# Fitting a nanobody to a low molecular weight protein tyrosine phosphatase

How can a few loops grip a surface that mixes charged side chains, greasy patches and backbone groups seeking hydrogen bonds? That is the problem posed by this site on a low molecular weight protein tyrosine phosphatase family protein from Betaproteobacteria. The binder is a nanobody, whose binding loops are CDR1, CDR2 and CDR3.

Target: MPTDLINVLFICGKNRWRSQTAEQMFAGHPDIACASASLSHDVDVAVTGELLEWAELIFVMEPEHKDKLSDRFKDHLRGKRVVCLGILDHYKYMDPALVKLLRIKVPPHLPGGGQVY

Starting nanobody: QVQLQESGGGLVQAGGSLRLSCAASGHTRSILAMGWFRQAPGKEREFVGAIRKFEDTTSYADSVKDRFTISRDNAKNTVYLEMNNLKPEDTAVYYCAASNSYWSGLPEPGGYYYWGQGTQVTVSS

All structures and binding changes here are computed, not measured. Numbering is sequential along each chain. Every substitution is in the binder, and each variant is compared with the working design, the best so far.

## R29Y/Y102W

R29 lies in CDR1 and Y102 in CDR3. The starting design has no dependable placement on the target, so neither has assignable contacts. Does R29Y/Y102W tighten or loosen binding?

Prediction: Loosened, by the look of it. The variant also fails to settle, leaving no contacts to explain the decline.

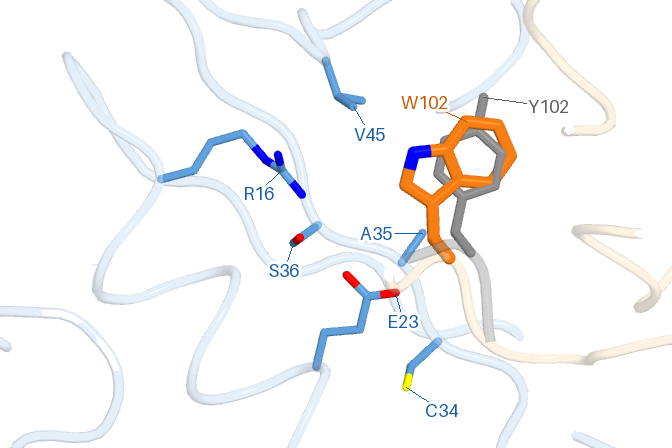
Y102W (old side chain gray, new orange) is shown with target residues E23, C34 and V45 (blue). Each close-up shows one of several predicted models, with close polar atoms joined by dashes; the text follows the consensus of the predictions, so the two can differ.

## E55H

E55, in CDR2, likewise has no known partner. Does E55H show enhanced affinity over the starting design?

Prediction: Yes, enhanced. The nanobody now docks, with H55 resting on target V45 and hydrogen-bonding to the backbone of target A46. Shedding a negative charge may help near the target's acidic D44 and E50. This becomes the working design.

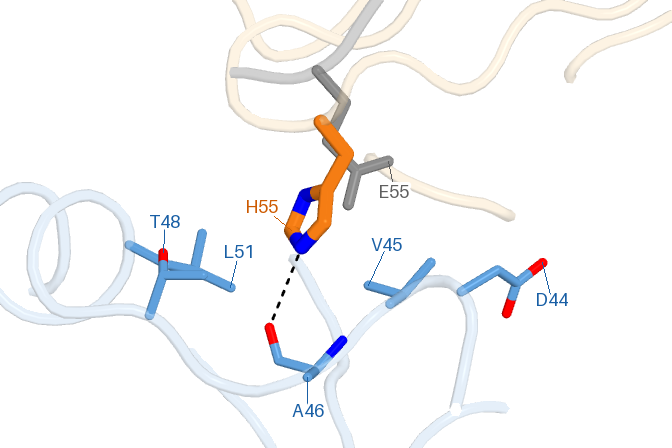
E55H is shown with target D44, V45 and A46.

## S101P/Y102I

In CDR3, S101 grazes target E23, A27 and C34. Y102 lies against target A35 and V45, while its backbone hydrogen-bonds to target E23 and the C34 backbone. Is S101P/Y102I expected to enhance or reduce affinity?

Prediction: Expected to reduce it greatly. No reliable docking remains. Proline restricts the backbone and isoleucine branches close to it, so either could disturb those bonds.

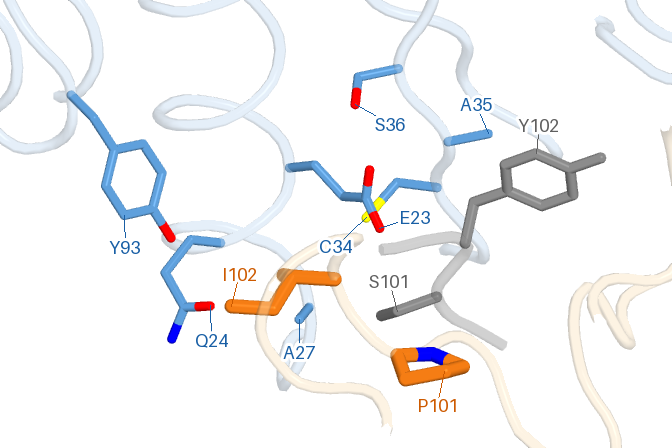
S101P/Y102I, laid onto the earlier design's pose, is shown with target E23, A27 and C34.

## N100R/W103T

In CDR3, N100 touches target A33 and pairs backbones with target C34. W103 contacts target E23, V45 and the S36 backbone. Does N100R/W103T tighten or loosen binding?

Prediction: Tightened, it appears. R100 keeps its predecessor's contacts and reaches target L5, while T103 retains only target E23. Binder R52 gains a salt bridge to target D44, perhaps admitted by the smaller threonine, though some hydrogen bonds elsewhere disappear. Both substitutions are carried forward.

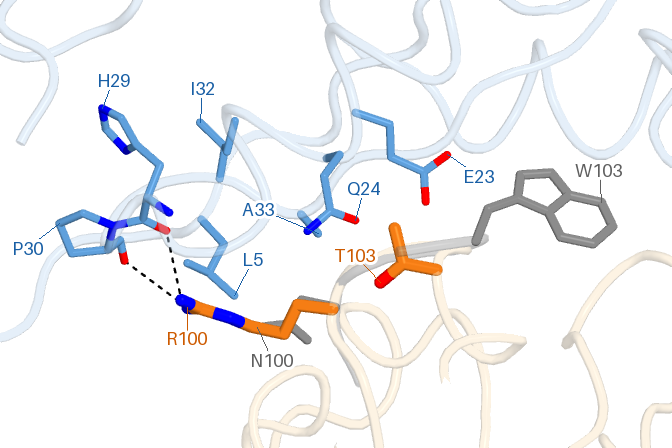
N100R/W103T is shown with target L5, E23 and A33.

## S101M

S101 still only brushes target E23, A27 and C34. Does S101M show enhanced affinity over the working design?

Prediction: No, diminished. Methionine leans on target A27, but binder Y102 loses its backbone bond to target C34. The longer side chain probably pushes the loop out of position.

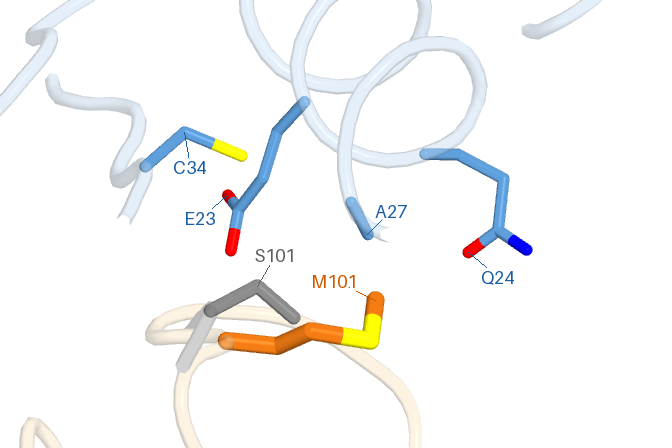
S101M is shown with target E23, A27 and C34.

## L32E/S101M/T103L/Y114L

L32, in CDR1, nestles against target A33, C34, A35 and W54. In CDR3, S101 makes glancing contacts, T103 engages target E23, and Y114 has no lasting partner. Is this set expected to enhance or reduce affinity?

Prediction: Expected to reduce it sharply. The nanobody has no clear placement. A charge in leucine's nonpolar niche is a plausible cause, but S101M is already unfavorable and the effects cannot be separated.

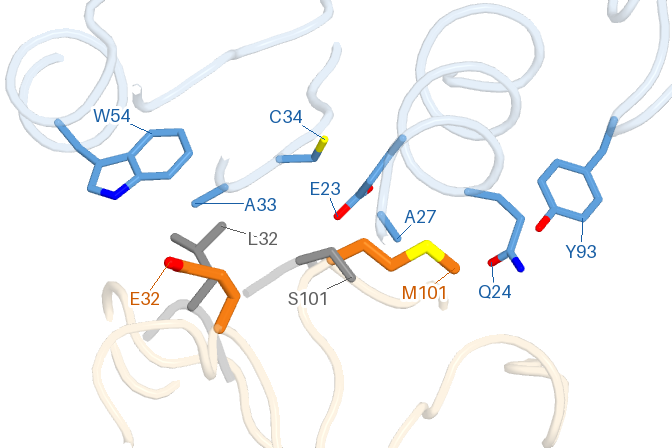
L32E and S101M are shown with target A27, A33, C34 and W54.

## T57R/Y102L

T57, in CDR2, just reaches target D44. Y102 covers target A35 and V45 and bonds through its backbone to target E23 and C34. Does T57R/Y102L tighten or loosen binding?

Prediction: Much tightened, by the look of it. R57 forms a salt bridge with target D44, and L102 preserves the tyrosine's contacts. Binder T103 gains a hydrogen bond to target R16, while binder R52 no longer sits close to that like charge. Better charge pairing and a more compact fit may both contribute. The pair joins the working design.

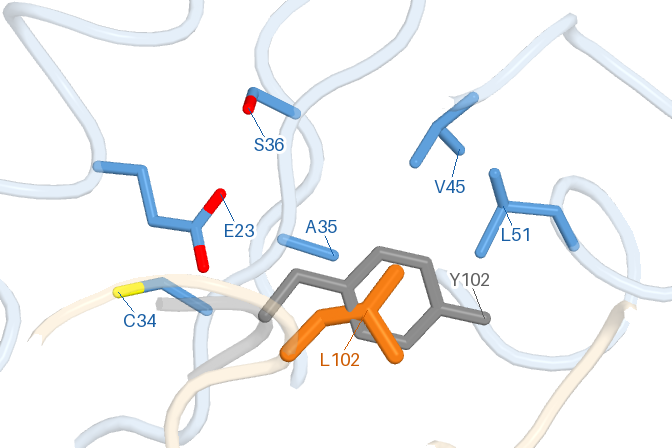
Y102L is shown with target E23, C34, A35 and V45.

## S101A

S101 now hydrogen-bonds to target E23 and touches target A27. Does S101A show enhanced affinity over the working design?

Prediction: No, comparable. Alanine keeps the A27 contact, and binder S104 picks up a hydrogen bond to target E23, possibly compensating. The working design is unchanged.

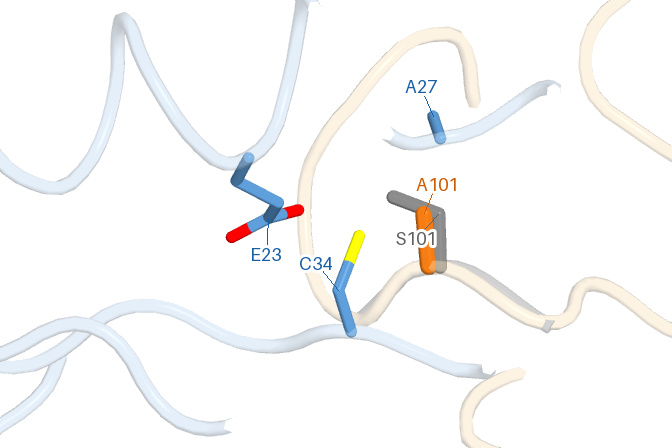
S101A is shown with target E23, A27 and C34.

## L32I/S101A

L32 sits against target A33, C34 and W54, and S101 against target E23 and A27. Is L32I/S101A expected to enhance or reduce affinity?

Prediction: Expected to reduce it greatly. Of leucine's partners, I32 keeps only target W54. Since S101A alone is neutral, isoleucine is the likely cause: it is just as greasy, but branches in a different place.

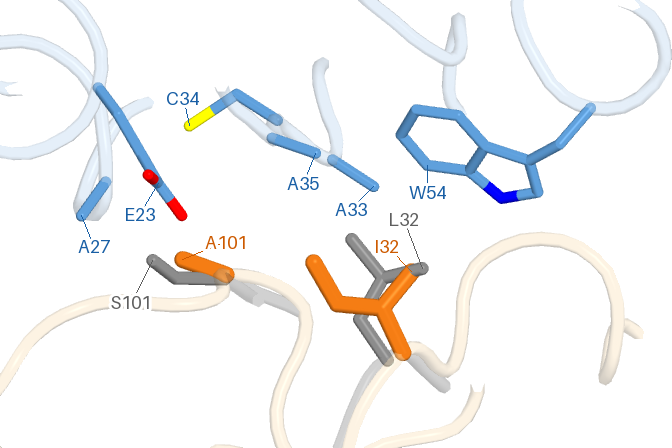
L32I/S101A is shown with target A27, A33, C34 and W54.

## S30N/T103S

S30, in CDR1, skims target L5 and A33. T103 hydrogen-bonds to target R16 and E23. Does S30N/T103S tighten or loosen binding?

Prediction: Loosened, it seems. N30 rests on target L5. S103 holds target R16 but loses the side-chain bond to E23, and binder S104 releases the target's Q24 backbone. Threonine's methyl may orient its hydroxyl, though S30N could share the blame.

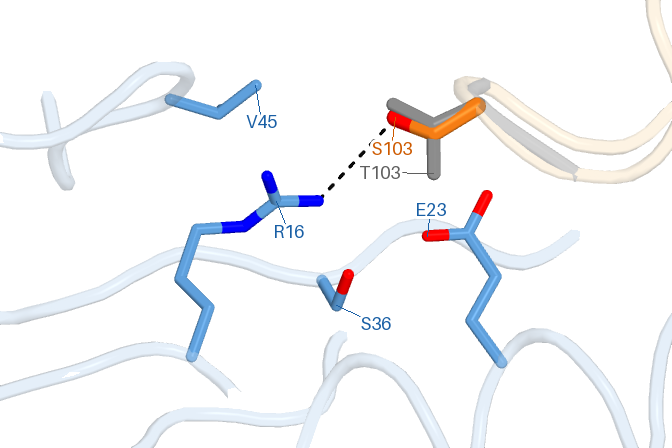
T103S is shown with target R16 and E23.

## R29L/F54I/R57K/S101A

R29 stacks against and hydrogen-bonds to target W54, and pairs with target E56. Binder F54, in CDR2, contacts target E50, L51 and W54. R57 pairs with target D44, and S101 meets target E23 and A27. Does this variant show enhanced affinity over the working design?

Prediction: No, greatly diminished. K57 keeps the salt bridge, but L29 only grazes target N7 and W54, and binder I54 loses that tryptophan. A weaker hold on it from both loops is a likely explanation.

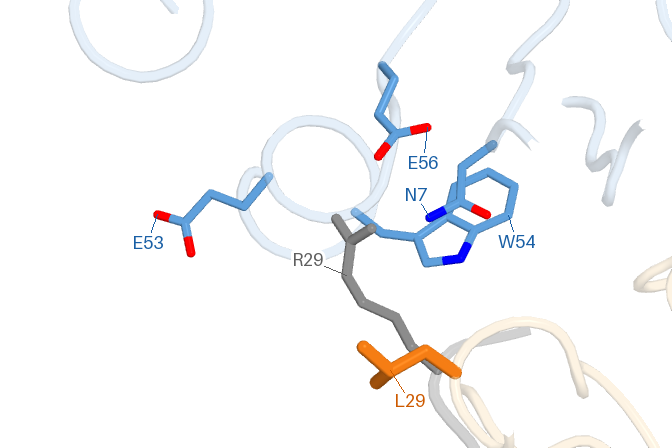
R29L is shown with target N7, W54 and E56.

## K53R/S101A/S104A/Y113H

K53 in CDR2 and Y113 in CDR3 have no steady partners. S101 meets target E23 and A27, while S104, in CDR3, hydrogen-bonds to target E23 and Q24. Is this set expected to enhance or reduce affinity?

Prediction: Expected to enhance it. H113 hydrogen-bonds to the target's A27 backbone, and R53 brushes target W54. A101 makes light contacts, while A104 fits against target E23 and Q24, keeping its backbone bond to E23. The new histidine bond and snug helix contact may outweigh the lost serine bonds. All four are carried forward.

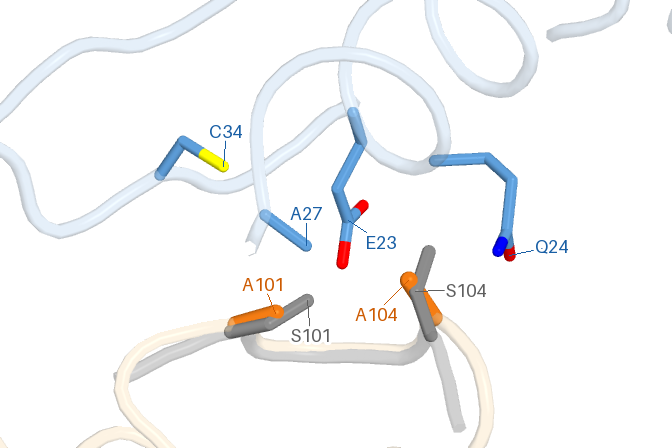
S101A and S104A are shown with target E23, Q24 and A27.

## S30Y/R52E

S30 touches target L5, and R52, in CDR2, forms a salt bridge with target D44. Does S30Y/R52E tighten or loosen binding?

Prediction: Loosened, by the look of it. Y30 stays on target L5, but E52 loses the bridge and merely skims target V45. Binder L102 slips off that valine, and binder T103 releases target R16. Placing an acid near an acid is the likeliest problem.

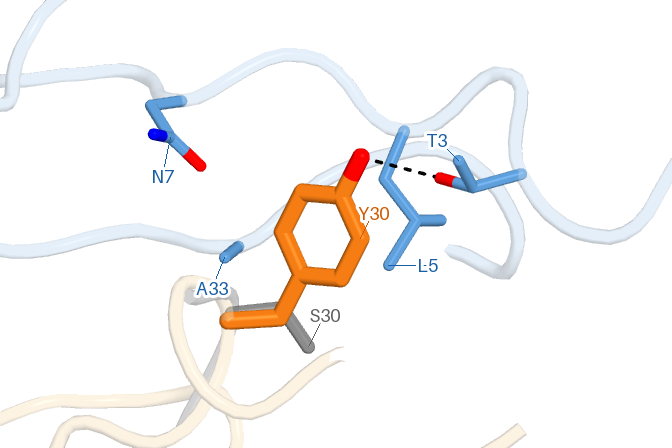
S30Y is shown with target L5, N7 and A33.

## F54N/H113T

Binder F54 lies against target E50, L51 and W54, and H113 bonds to the target's A27 backbone. Does F54N/H113T show enhanced affinity over the working design?

Prediction: No, diminished. Binder N54 only brushes target V45, and T113 finds no lasting partner. Both side chains seem too small to span the old contacts, so either may be responsible.

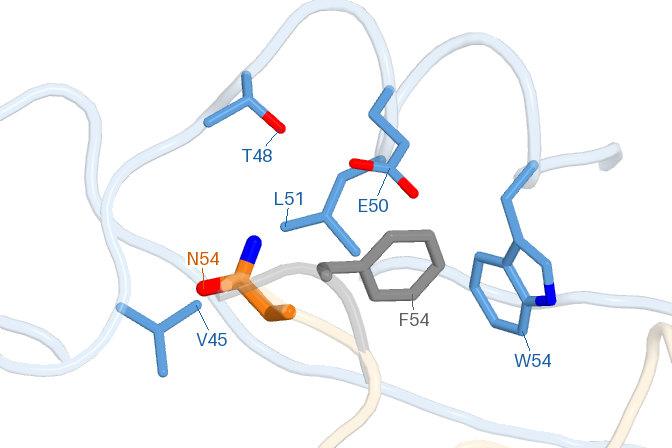
F54N is shown with target V45, E50, L51 and W54.

## S30T/R100Q/L102I/T103I

S30 and R100 touch target L5, and R100 also bonds to the target backbone at H29, I32 and C34. L102 contacts target E23, C34, A35 and V45, while T103 bonds to target R16 and E23. Is this set expected to enhance or reduce affinity?

Prediction: Expected to reduce it sharply. Stable docking disappears. Losing the arginine and the hydroxyl at 103 probably dismantles much of the CDR3 network. Isoleucine at 102 again accompanies lost docking, but is never tested alone.

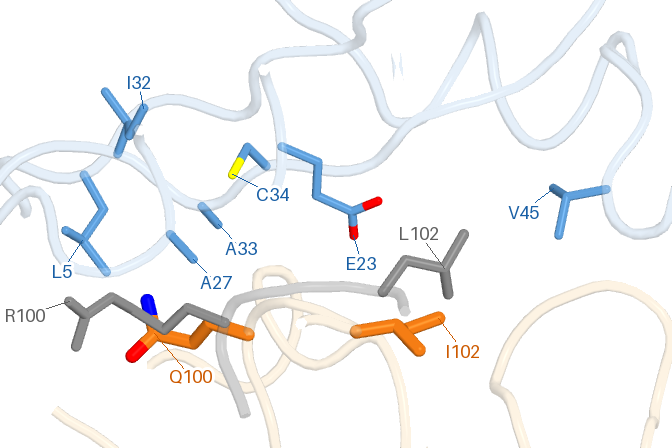
R100Q and L102I are shown with target L5, A33, C34 and V45.

## S30Y/P107G

S30 rests on target L5, while P107, in CDR3, has no steady contact. Does S30Y/P107G tighten or loosen binding?

Prediction: Seemingly neither. Y30 adds a hydrogen bond to the target's L5 backbone, G107 stays unengaged, and binder R57 loses some packing on target D44. The working design stands. This tolerance of tyrosine points to R52E as the earlier liability.

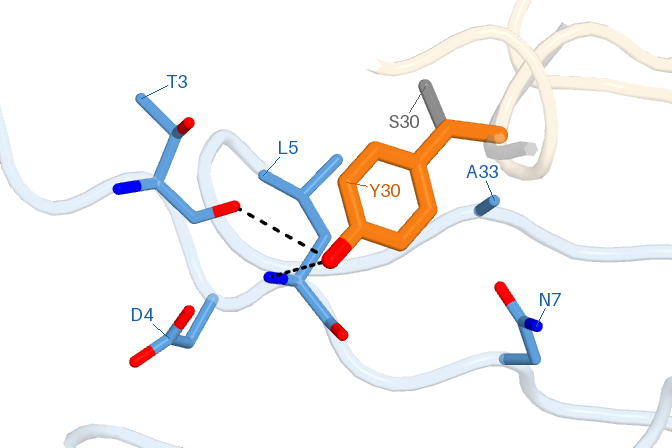
S30Y is shown with target D4, L5 and A33.

## S30Y/G110S

S30 again starts on target L5, and G110, in CDR3, has no regular partner. Does S30Y/G110S show enhanced affinity over the working design?

Prediction: No, comparable. Y30 contacts target L5 and A33, while S110 remains free. Binder R29 loses its hydrogen bonds to target W54, and binder R57 some packing, perhaps offsetting the gains. Neither substitution is kept.

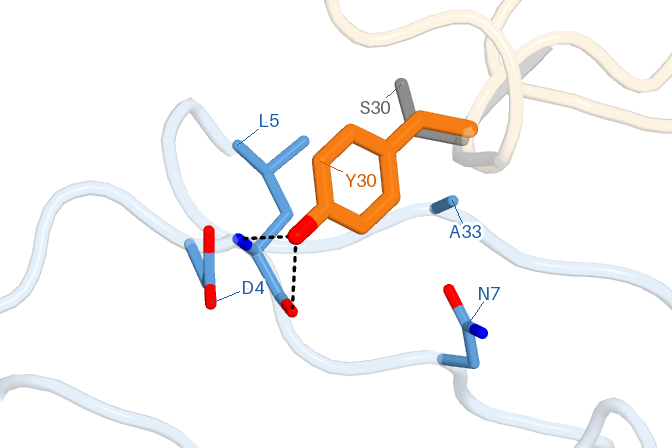
S30Y is shown with target L5, N7 and A33.

## What this target wants from a binder

The best design carries K53R/E55H/T57R/N100R/S101A/Y102L/W103T/S104A/Y113H. It docks confidently and is predicted to bind far better than the start.

Final nanobody: QVQLQESGGGLVQAGGSLRLSCAASGHTRSILAMGWFRQAPGKEREFVGAIRRFHDRTSYADSVKDRFTISRDNAKNTVYLEMNNLKPEDTAVYYCAASRALTAGLPEPGGYHYWGQGTQVTVSS

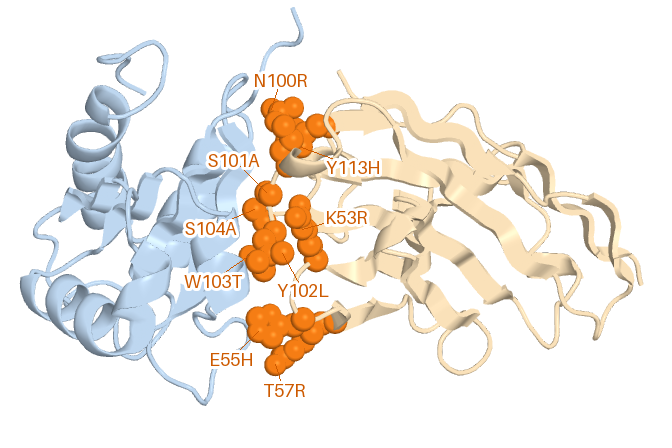
The final complex is shown with the target pale blue, the binder pale orange and the side chains that differ from the start as orange spheres.

The predictions favor a CDR3 whose backbone pairs with target C34 and hydrogen-bonds to target E23. Along it, they favor arginine at 100 to reach target backbone groups, serine or alanine at 101, leucine at 102 against target A35 and V45, and threonine at 103 between target R16 and E23. Alanine at 104 and histidine at 113 suit the neighboring helix, though both arrive in a group.

In the other loops, the predictions favor binder R29, L32 and F54 around target W54, and positive charges at binder 52 and 57 facing target D44. Histidine outperforms glutamate at binder 55, while binder 30 appears to tolerate serine or tyrosine.

They disfavor bulk at binder 101 and isoleucine at 32. With less certainty, because the substitutions come in combinations, they also disfavor acids at 32 or 52, proline at 101, isoleucine at 102, smaller side chains at 29 or 54, and loss of the hydroxyl at 103.